Target, a DUF4160 domain-containing protein from Alphaproteobacteria: MPTIAEFDGIKILMYYQDHDPPHFHVEYGDCEALIRVADLALIEGDVPGRVLRRVNEWARTRQADLALNWVKCRSHVAPDRL

Starting binder, a nanobody (VHH) of 122 residues: DVQLVESGGGLVQPGGSLRLSCAASGFTFSTYFMGWFRQAPGKEREFIGAIIPSDGRTFYAVSEKGRFTISRDNSKNTLYLQMNSLRPEDTAVYYCAAKGVVVSPDEPSVYWGQGTLVTVSS

Structure prediction before any mutation:
Amino acid sequence: MPTIAEFDGIKILMYYQDHDPPHFHVEYGDCEALIRVADLALIEGDVPGRVLRRVNEWARTRQADLALNWVKCRSHVAPDRL
Amino acid sequence: DVQLVESGGGLVQPGGSLRLSCAASGFTFSTYFMGWFRQAPGKEREFIGAIIPSDGRTFYAVSEKGRFTISRDNSKNTLYLQMNSLRPEDTAVYYCAAKGVVVSPDEPSVYWGQGTLVTVSS
Repeated sequence: MPTIAEFDGIKILMYYQDHDPPHFHVEYGDCEALIRVADLALIEGDVPGRVLRRVNEWARTRQADLALNWVKCRSHVAPDRL
Repeated sequence: DVQLVESGGGLVQPGGSLRLSCAASGFTFSTYFMGWFRQAPGKEREFIGAIIPSDGRTFYAVSEKGRFTISRDNSKNTLYLQMNSLRPEDTAVYYCAAKGVVVSPDEPSVYWGQGTLVTVSS
């Protein structure tokens, strides 16, 4: 699964042919979470509150890129690194 | 130059329907992932849905709840958004967006149109 961004010990990933709704994965240490692109809500998993805030800050200006990267992944086209 | 031009917005009563168009030029239409976004006053831009260039499959944000349909006509380089059962909360500027299958470092990651205003009010 491609990593689309990495910062502050946080990895942002997208999986090919992942389930609806459009989302991305966050890895931080041993923690994992799924964040919905539409509203940046945590929909599965758990990460520290500071990590979630940092991810939301990063994602807020990139929601279009994230949504279209997710669509690319659904068609097995590699997403763009952001 | 890549251009996206939205049209078809306007005033509609609750429960009504509108069809938005996005005329595209400056690229091979069938090699871009295209989608619709909207932005209500004072809110962030919201993803509505997108269409895959290779096979025409469509994906929608859960919030549209089956009321919106995305389609395209490759021969006319036009993307469409059919909106049914419109509600006051659908009032927003609607934007067409495009992202290439391959994005070069010398171009924007996403191309945007100017937007078309949809107002749903009685």

The site centred on a helical stretch of the target from A64 to S75, bordered by loop residues including P21, P22, V77 and D80. It offered nonpolar side chains at A64, A67, L68 and V71, alongside the charged D65, K72 and R74. The starting binder met this surface with all three CDR loops and with framework residues such as F37, F47 and W112. Numbering is sequential along each chain and follows no antibody scheme.

All structures and binding effects here came from computation, not from measurement. Each design was made from, and compared with, the best binder so far, called the template.

## Design 1: position 100

Once G to A at position 100 was introduced, the binder was predicted to be neither tighter nor weaker. This CDR3 residue hydrogen-bonded to target K72 through its backbone, and alanine kept that bond. A backbone contact needs no particular side chain, and the added methyl was apparently tolerated. The starting binder remained the template.

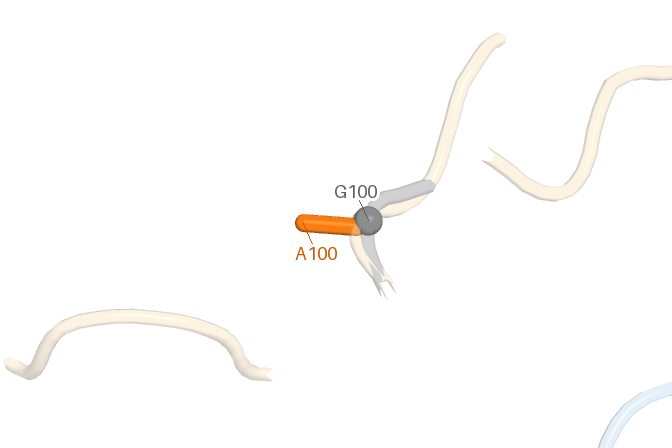
G to A at position 100, with the old side chain gray and the new one orange; target residues, blue in these close-ups, were too distant to draw here. Dashes in these pictures mark polar contacts in a single prediction; the discussion ignores those that don't recur across predictions.

## Design 2: positions 52 and 59

The variant with I to L at position 52 and F to Y at position 59 was expected to keep about the template's affinity. In CDR2, L52 lay against target S75 as isoleucine had. Y59 kept target W70 and V71, lost R74, reached P22 and hydrogen-bonded to D20, while binder F37 picked up target L68. The added contacts brought no net benefit, and neither mutation was kept.

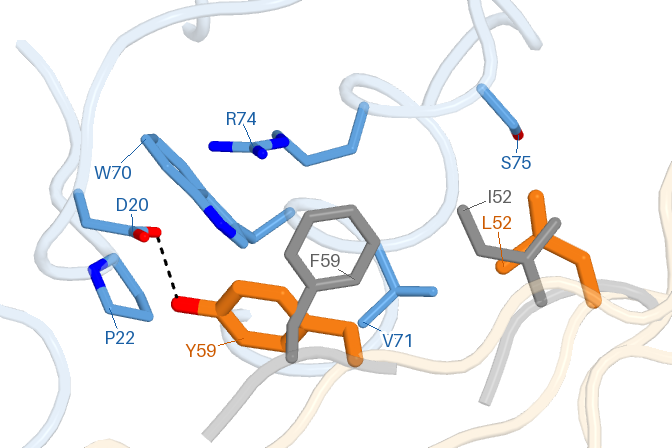
I to L at position 52 and F to Y at position 59, with target D20, P22, W70, V71, R74 and S75.

## Design 3: position 33

According to the structural model, F to Y at position 33 left binding essentially unaffected. The CDR1 phenylalanine had covered target V71, K72, S75 and V77. Tyrosine lost V77, held the others and added a hydrogen bond to S75. That bond may only have repaid the cost of taking a hydroxyl out of water. The template kept F33.

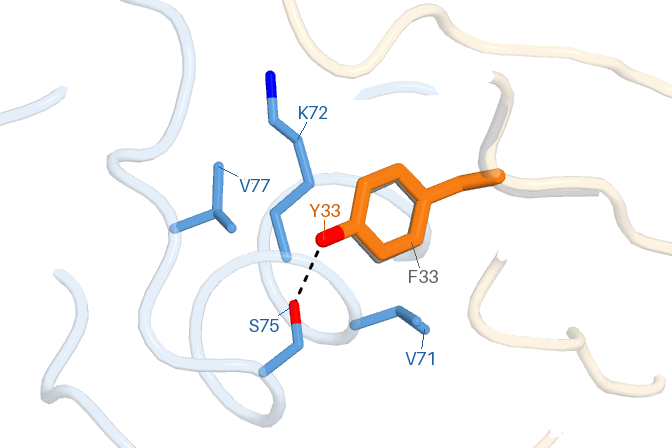
F to Y at position 33, with target V71, K72, S75 and V77.

## Design 4: positions 33 and 100

Re: F to P at position 33 with G to Y at position 100, the binder was predicted to hold the target far more loosely. No reliable complex emerged. Proline removed the CDR1 ring that had covered target V71 and its neighbours, while tyrosine added bulk where the CDR3 backbone met target K72. This design could not separate the two effects, and both mutations were dropped.

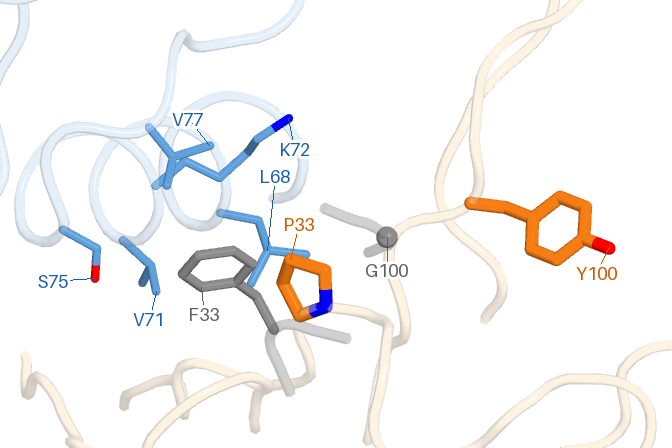
F to P at position 33 and G to Y at position 100, with target L68, V71, K72, S75 and V77.

## Design 5: position 59

In the variant with F to M at position 59, predicted recognition of the target was intact. Methionine in CDR2 met target W70, V71 and R74, just as the ring had, and binder F37 gained target L68. A flexible nonpolar chain seemed to serve as well as an aromatic one here. The template was unchanged.

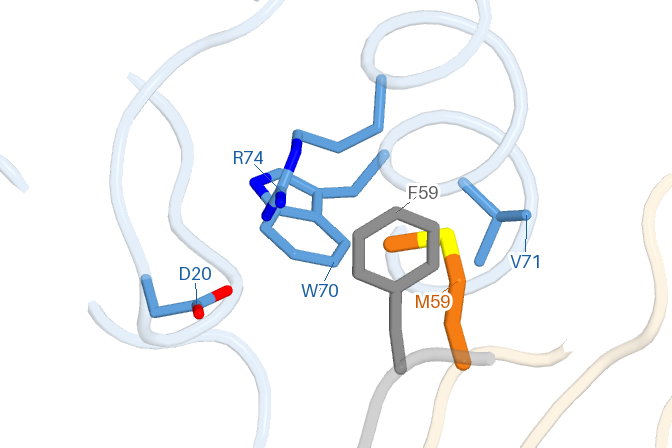
F to M at position 59, with target D20, W70, V71 and R74.

## Design 6: position 33

Once F to E at position 33 was introduced, the binder became far weaker in the prediction. It could not be placed on the target with confidence. Although target K72 offered a positive charge, the old ring had also covered target V71 and V77, and a carboxylate is probably a poor partner for those nonpolar side chains. F33 stayed.

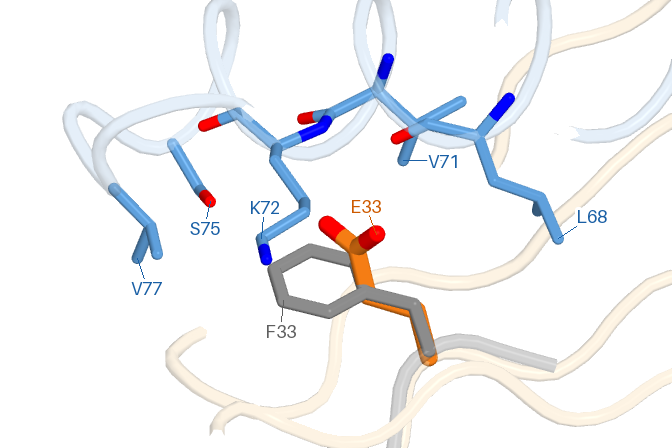
F to E at position 33, laid onto the template's pose, with target L68, V71, K72, S75 and V77.

## Design 7: positions 57 and 109

The variant with R to W at position 57 and S to Y at position 109 was expected to lose much of its affinity. In the template, R57 in CDR2 had only grazed target R74 and S75, while S109 in CDR3 had hydrogen-bonded to target D65. The variant gave no dependable pose. Either large ring, or the loss of the serine's bond, could have been responsible, and neither mutation went forward.

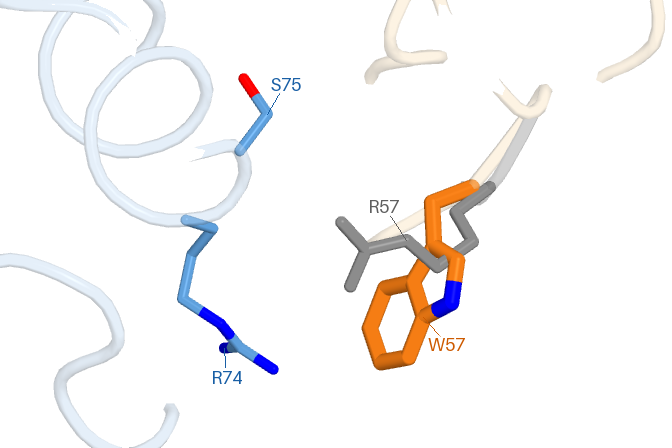
R to W at position 57, laid onto the template's pose, with target R74 and S75.

## Design 8: position 50

According to the structural model, A to M at position 50 greatly decreased binding. The small CDR2 alanine had sat directly against target V71, and with methionine the binding geometry was unresolved. A space filled by a methyl group probably had no room for a longer chain, even a nonpolar one. A50 was retained.

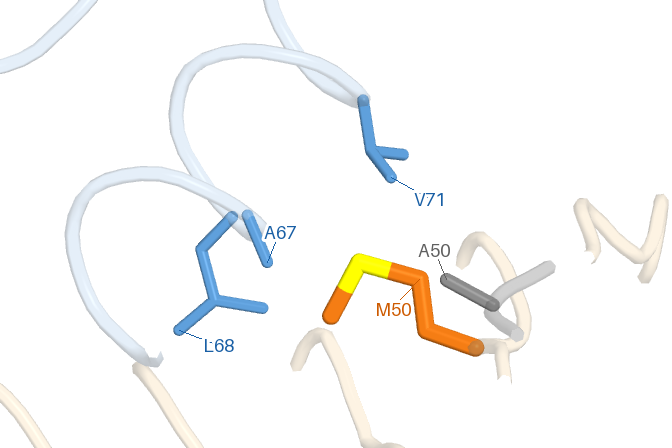
A to M at position 50, with target A67, L68 and V71.

## Design 9: positions 52 and 104

Re: I to T at position 52 with S to A at position 104, the binder was predicted to hold the target more tightly. Isoleucine in CDR2 had pressed on target S75, whereas the smaller, more polar threonine only brushed V71 and S75. Position 104 in CDR3 made no lasting target contact in either form. Binder F37 gained target L68, but had done so without benefit in designs 2 and 5, so the contacts did not clearly explain the gain. This design became the template, with both mutations.

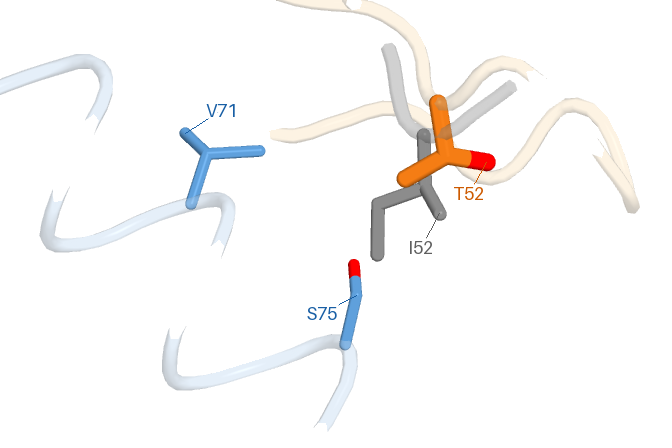
I to T at position 52, with target V71 and S75.

## Design 10: position 52

In the variant with T to I at position 52, predicted recognition of the target was poorer. Isoleucine restored the closer contact with target S75. Because binder A104 was still present, this comparison isolated position 52 and showed that threonine itself was favored. A smaller polar group may suit the neighbourhood of a serine better than isoleucine or leucine does. T52 stayed.

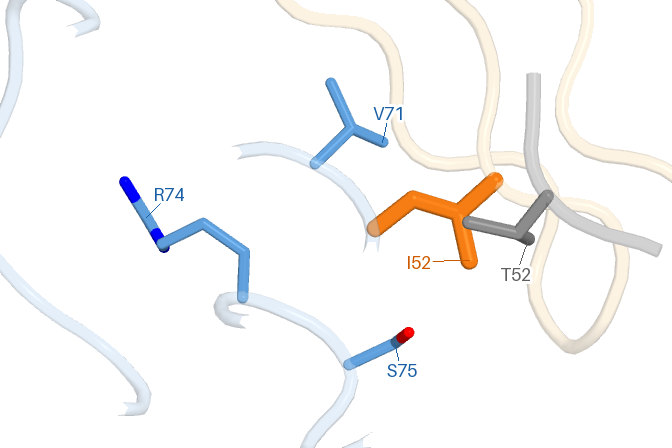
T to I at position 52, with target V71, R74 and S75.

## Design 11: position 97

Once A to Y at position 97 was introduced, the modelled binder became much weaker. Alanine, at the base of CDR3, had lain just within reach of target L68. Tyrosine yielded no trustworthy complex, which suggested that the light contact had not meant room for a ring. The template kept A97.

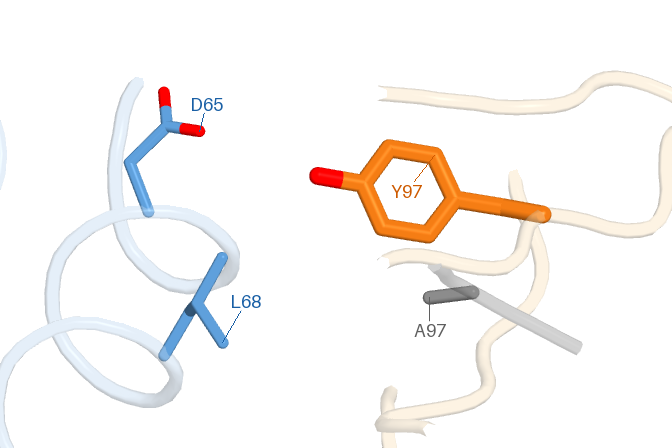
A to Y at position 97, with target D65 and L68.

## Design 12: position 100

The variant with G to Y at position 100 was expected to suffer a large loss of affinity. Its placement was too uncertain to tell whether the CDR3 backbone bond to target K72 survived. Tyrosine was therefore harmful even without the proline of design 4. Since alanine had been tolerated, bulk seemed a likelier cause than a strict need for glycine. G100 was retained.

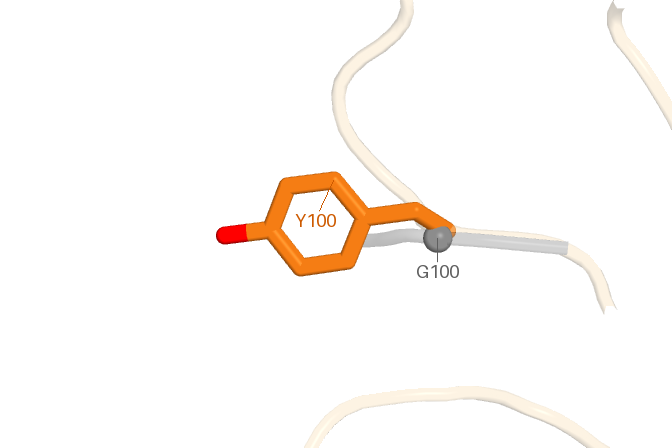
G to Y at position 100, laid onto the template's pose, with no target residue near enough to draw.

## Design 13: position 99

According to the structural model, K to F at position 99 decreased binding. The CDR3 lysine had formed salt bridges with target D65 and D80 while lying against L68 and K72. Phenylalanine touched only target V71, in a different binding pose. Its uncharged ring could not pair with the aspartates, an interaction that had probably helped orient the binder. K99 stayed.

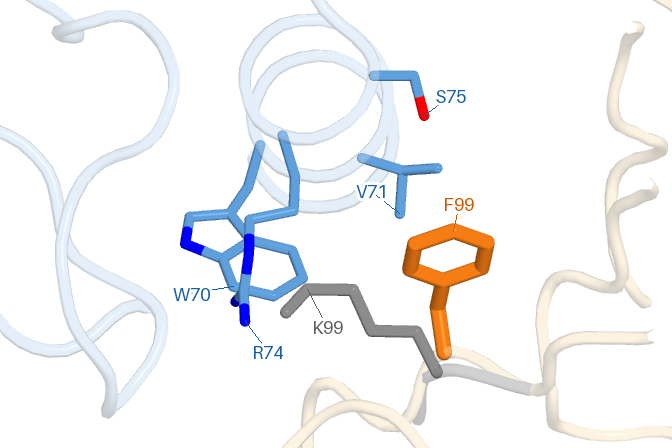
K to F at position 99, with the template laid onto the variant's pose beside target W70, V71, R74 and S75.

## Design 14: position 110

Re: V to A at position 110, the binder was predicted to hold the target far more loosely. Valine in CDR3 had rested on target D65 and L68, and the alanine variant found no convincing position. Trimming the side chain probably removed needed nonpolar cover from target L68. The mutation was dropped.

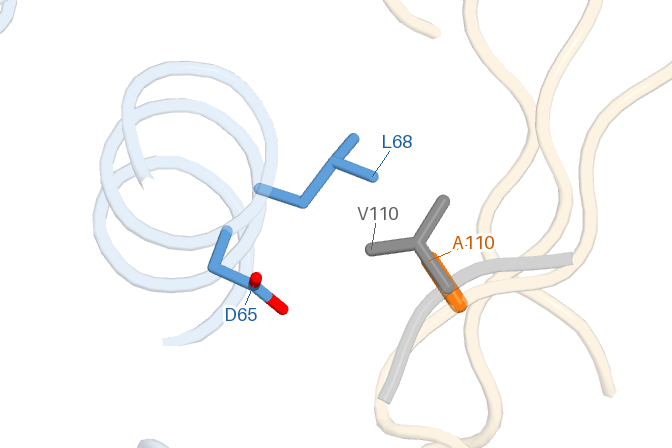
V to A at position 110, laid onto the template's pose, with target D65 and L68.

## Design 15: position 57

In the variant with R to Y at position 57, computed recognition of the target was poorer. The CDR2 arginine had made only glancing contact with target R74 and S75, and tyrosine made none that persisted. So small a contact change explained little, though arginine's reach and flexibility may have mattered. R57 was retained.

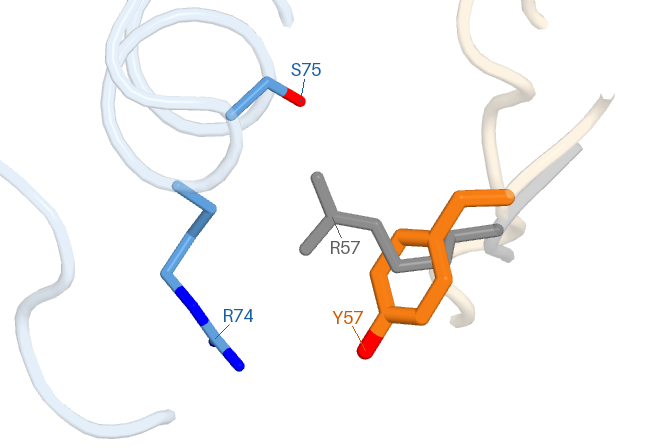
R to Y at position 57, with target R74 and S75.

## Design 16: position 110

Once V to D at position 110 was introduced, the binder was predicted to become weaker. The pose changed, and this CDR3 position left target D65 and L68 to sit near the like charge of target D20. In the old pose, aspartate would presumably have faced both repulsion from D65 and a nonpolar neighbour in L68. The template was unchanged.

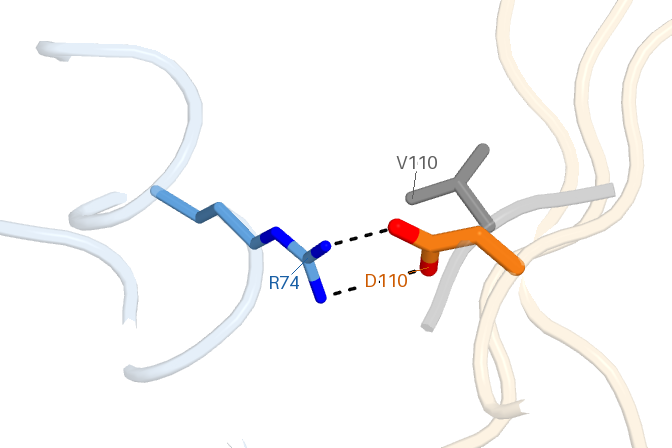
V to D at position 110, with the template laid onto the variant's pose beside target R74.

## Design 17: position 110

The variant with V to L at position 110 was expected to gain affinity for the target. Leucine kept target D65 and L68 and extended to A64. Binder K99 also settled against target D65, while binder E44 lost target R60. Taken with the alanine and aspartate results, this suggested a space best filled by a larger aliphatic side chain. This design became the template.

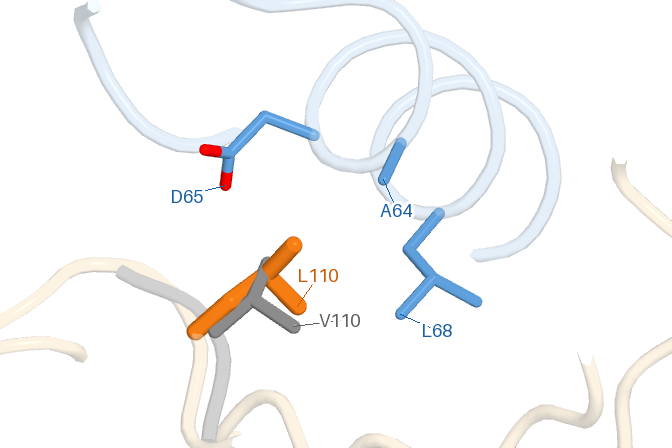
V to L at position 110, with target A64, D65 and L68.

## Design 18: position 55

According to the structural model, D to G at position 55 increased binding. Neither residue at this CDR2 position touched the target consistently. Nearby, however, binder R57 gained a hydrogen bond to the backbone of target R74, despite bringing the two positive charges close. Glycine may have let the loop bend differently, or removing the acid may have freed R57. G55 was carried into the template.

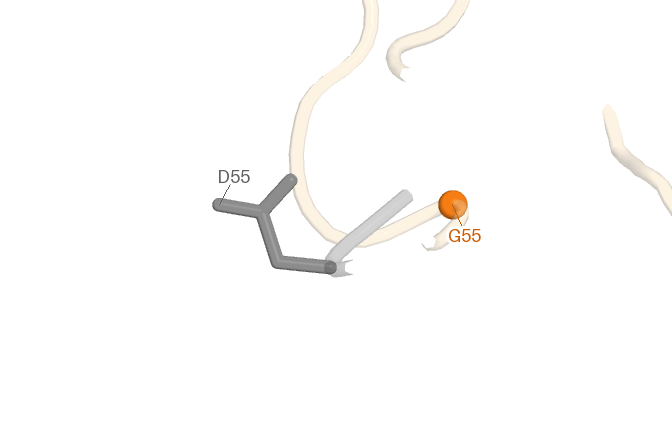
D to G at position 55, with the earlier binder laid onto the variant's pose and no target residue near enough to draw.

## Design 19: position 35

Re: G to I at position 35, the binder was predicted to hold the target much more loosely. The CDR1 glycine had only skimmed target L68, and isoleucine left no credible bound arrangement. A branched side chain probably crowded that leucine or the surrounding binder residues. G35 stayed.

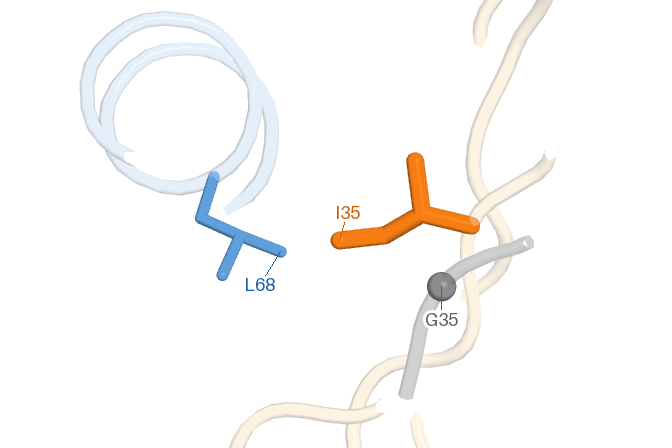
G to I at position 35, with target L68.

## Final design

The best binder overall was design 18: DVQLVESGGGLVQPGGSLRLSCAASGFTFSTYFMGWFRQAPGKEREFIGAITPSGGRTFYAVSEKGRFTISRDNSKNTLYLQMNSLRPEDTAVYYCAAKGVVVAPDEPSLYWGQGTLVTVSS

It carried I to T at position 52, D to G at position 55, S to A at position 104 and V to L at position 110. Its predicted binding was far better than that of the starting binder, and its interface was modelled with moderate confidence. Any separate contribution from A104 remained unknown.

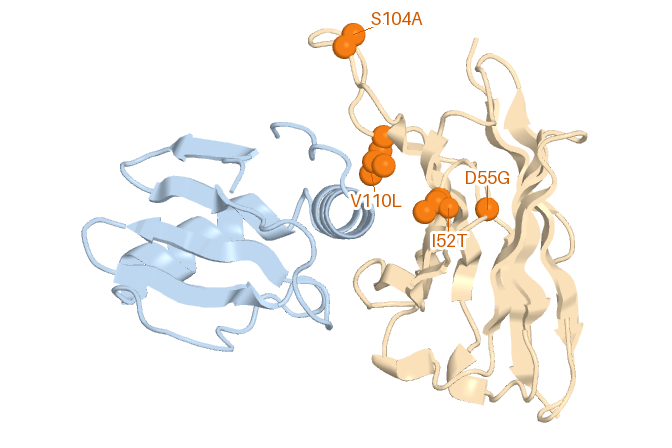
The whole final complex, with the target pale blue, the binder pale orange and the side chains that differ from the start as orange spheres.

## What this target wanted

The predictions favored nonpolar cover along the target's helical face. An aromatic ring at binder position 33 lay over target V71, K72 and S75, and leucine at 110 fitted against target A64, D65 and L68. Binder position 59 accepted F or M, and Y when paired with L52. Framework F37, F47 and W112 completed the surface but were never varied.

The favored polar anchor was binder K99, between target D65 and D80. It was accompanied by hydrogen bonds from binder S109 to target D65 and from the backbone at 100 and 101 to target K72. In CDR2, the predictions preferred a small polar threonine at 52, glycine at 55 and arginine at 57.

They argued against bulk at binder positions 35, 50, 97 and 100, acids at 33 or 110, alanine at 110, and aromatic replacements for R57 or K99. Extra contact alone did not ensure better predicted binding, and the only enlargement that helped was the modest step from valine to leucine at 110.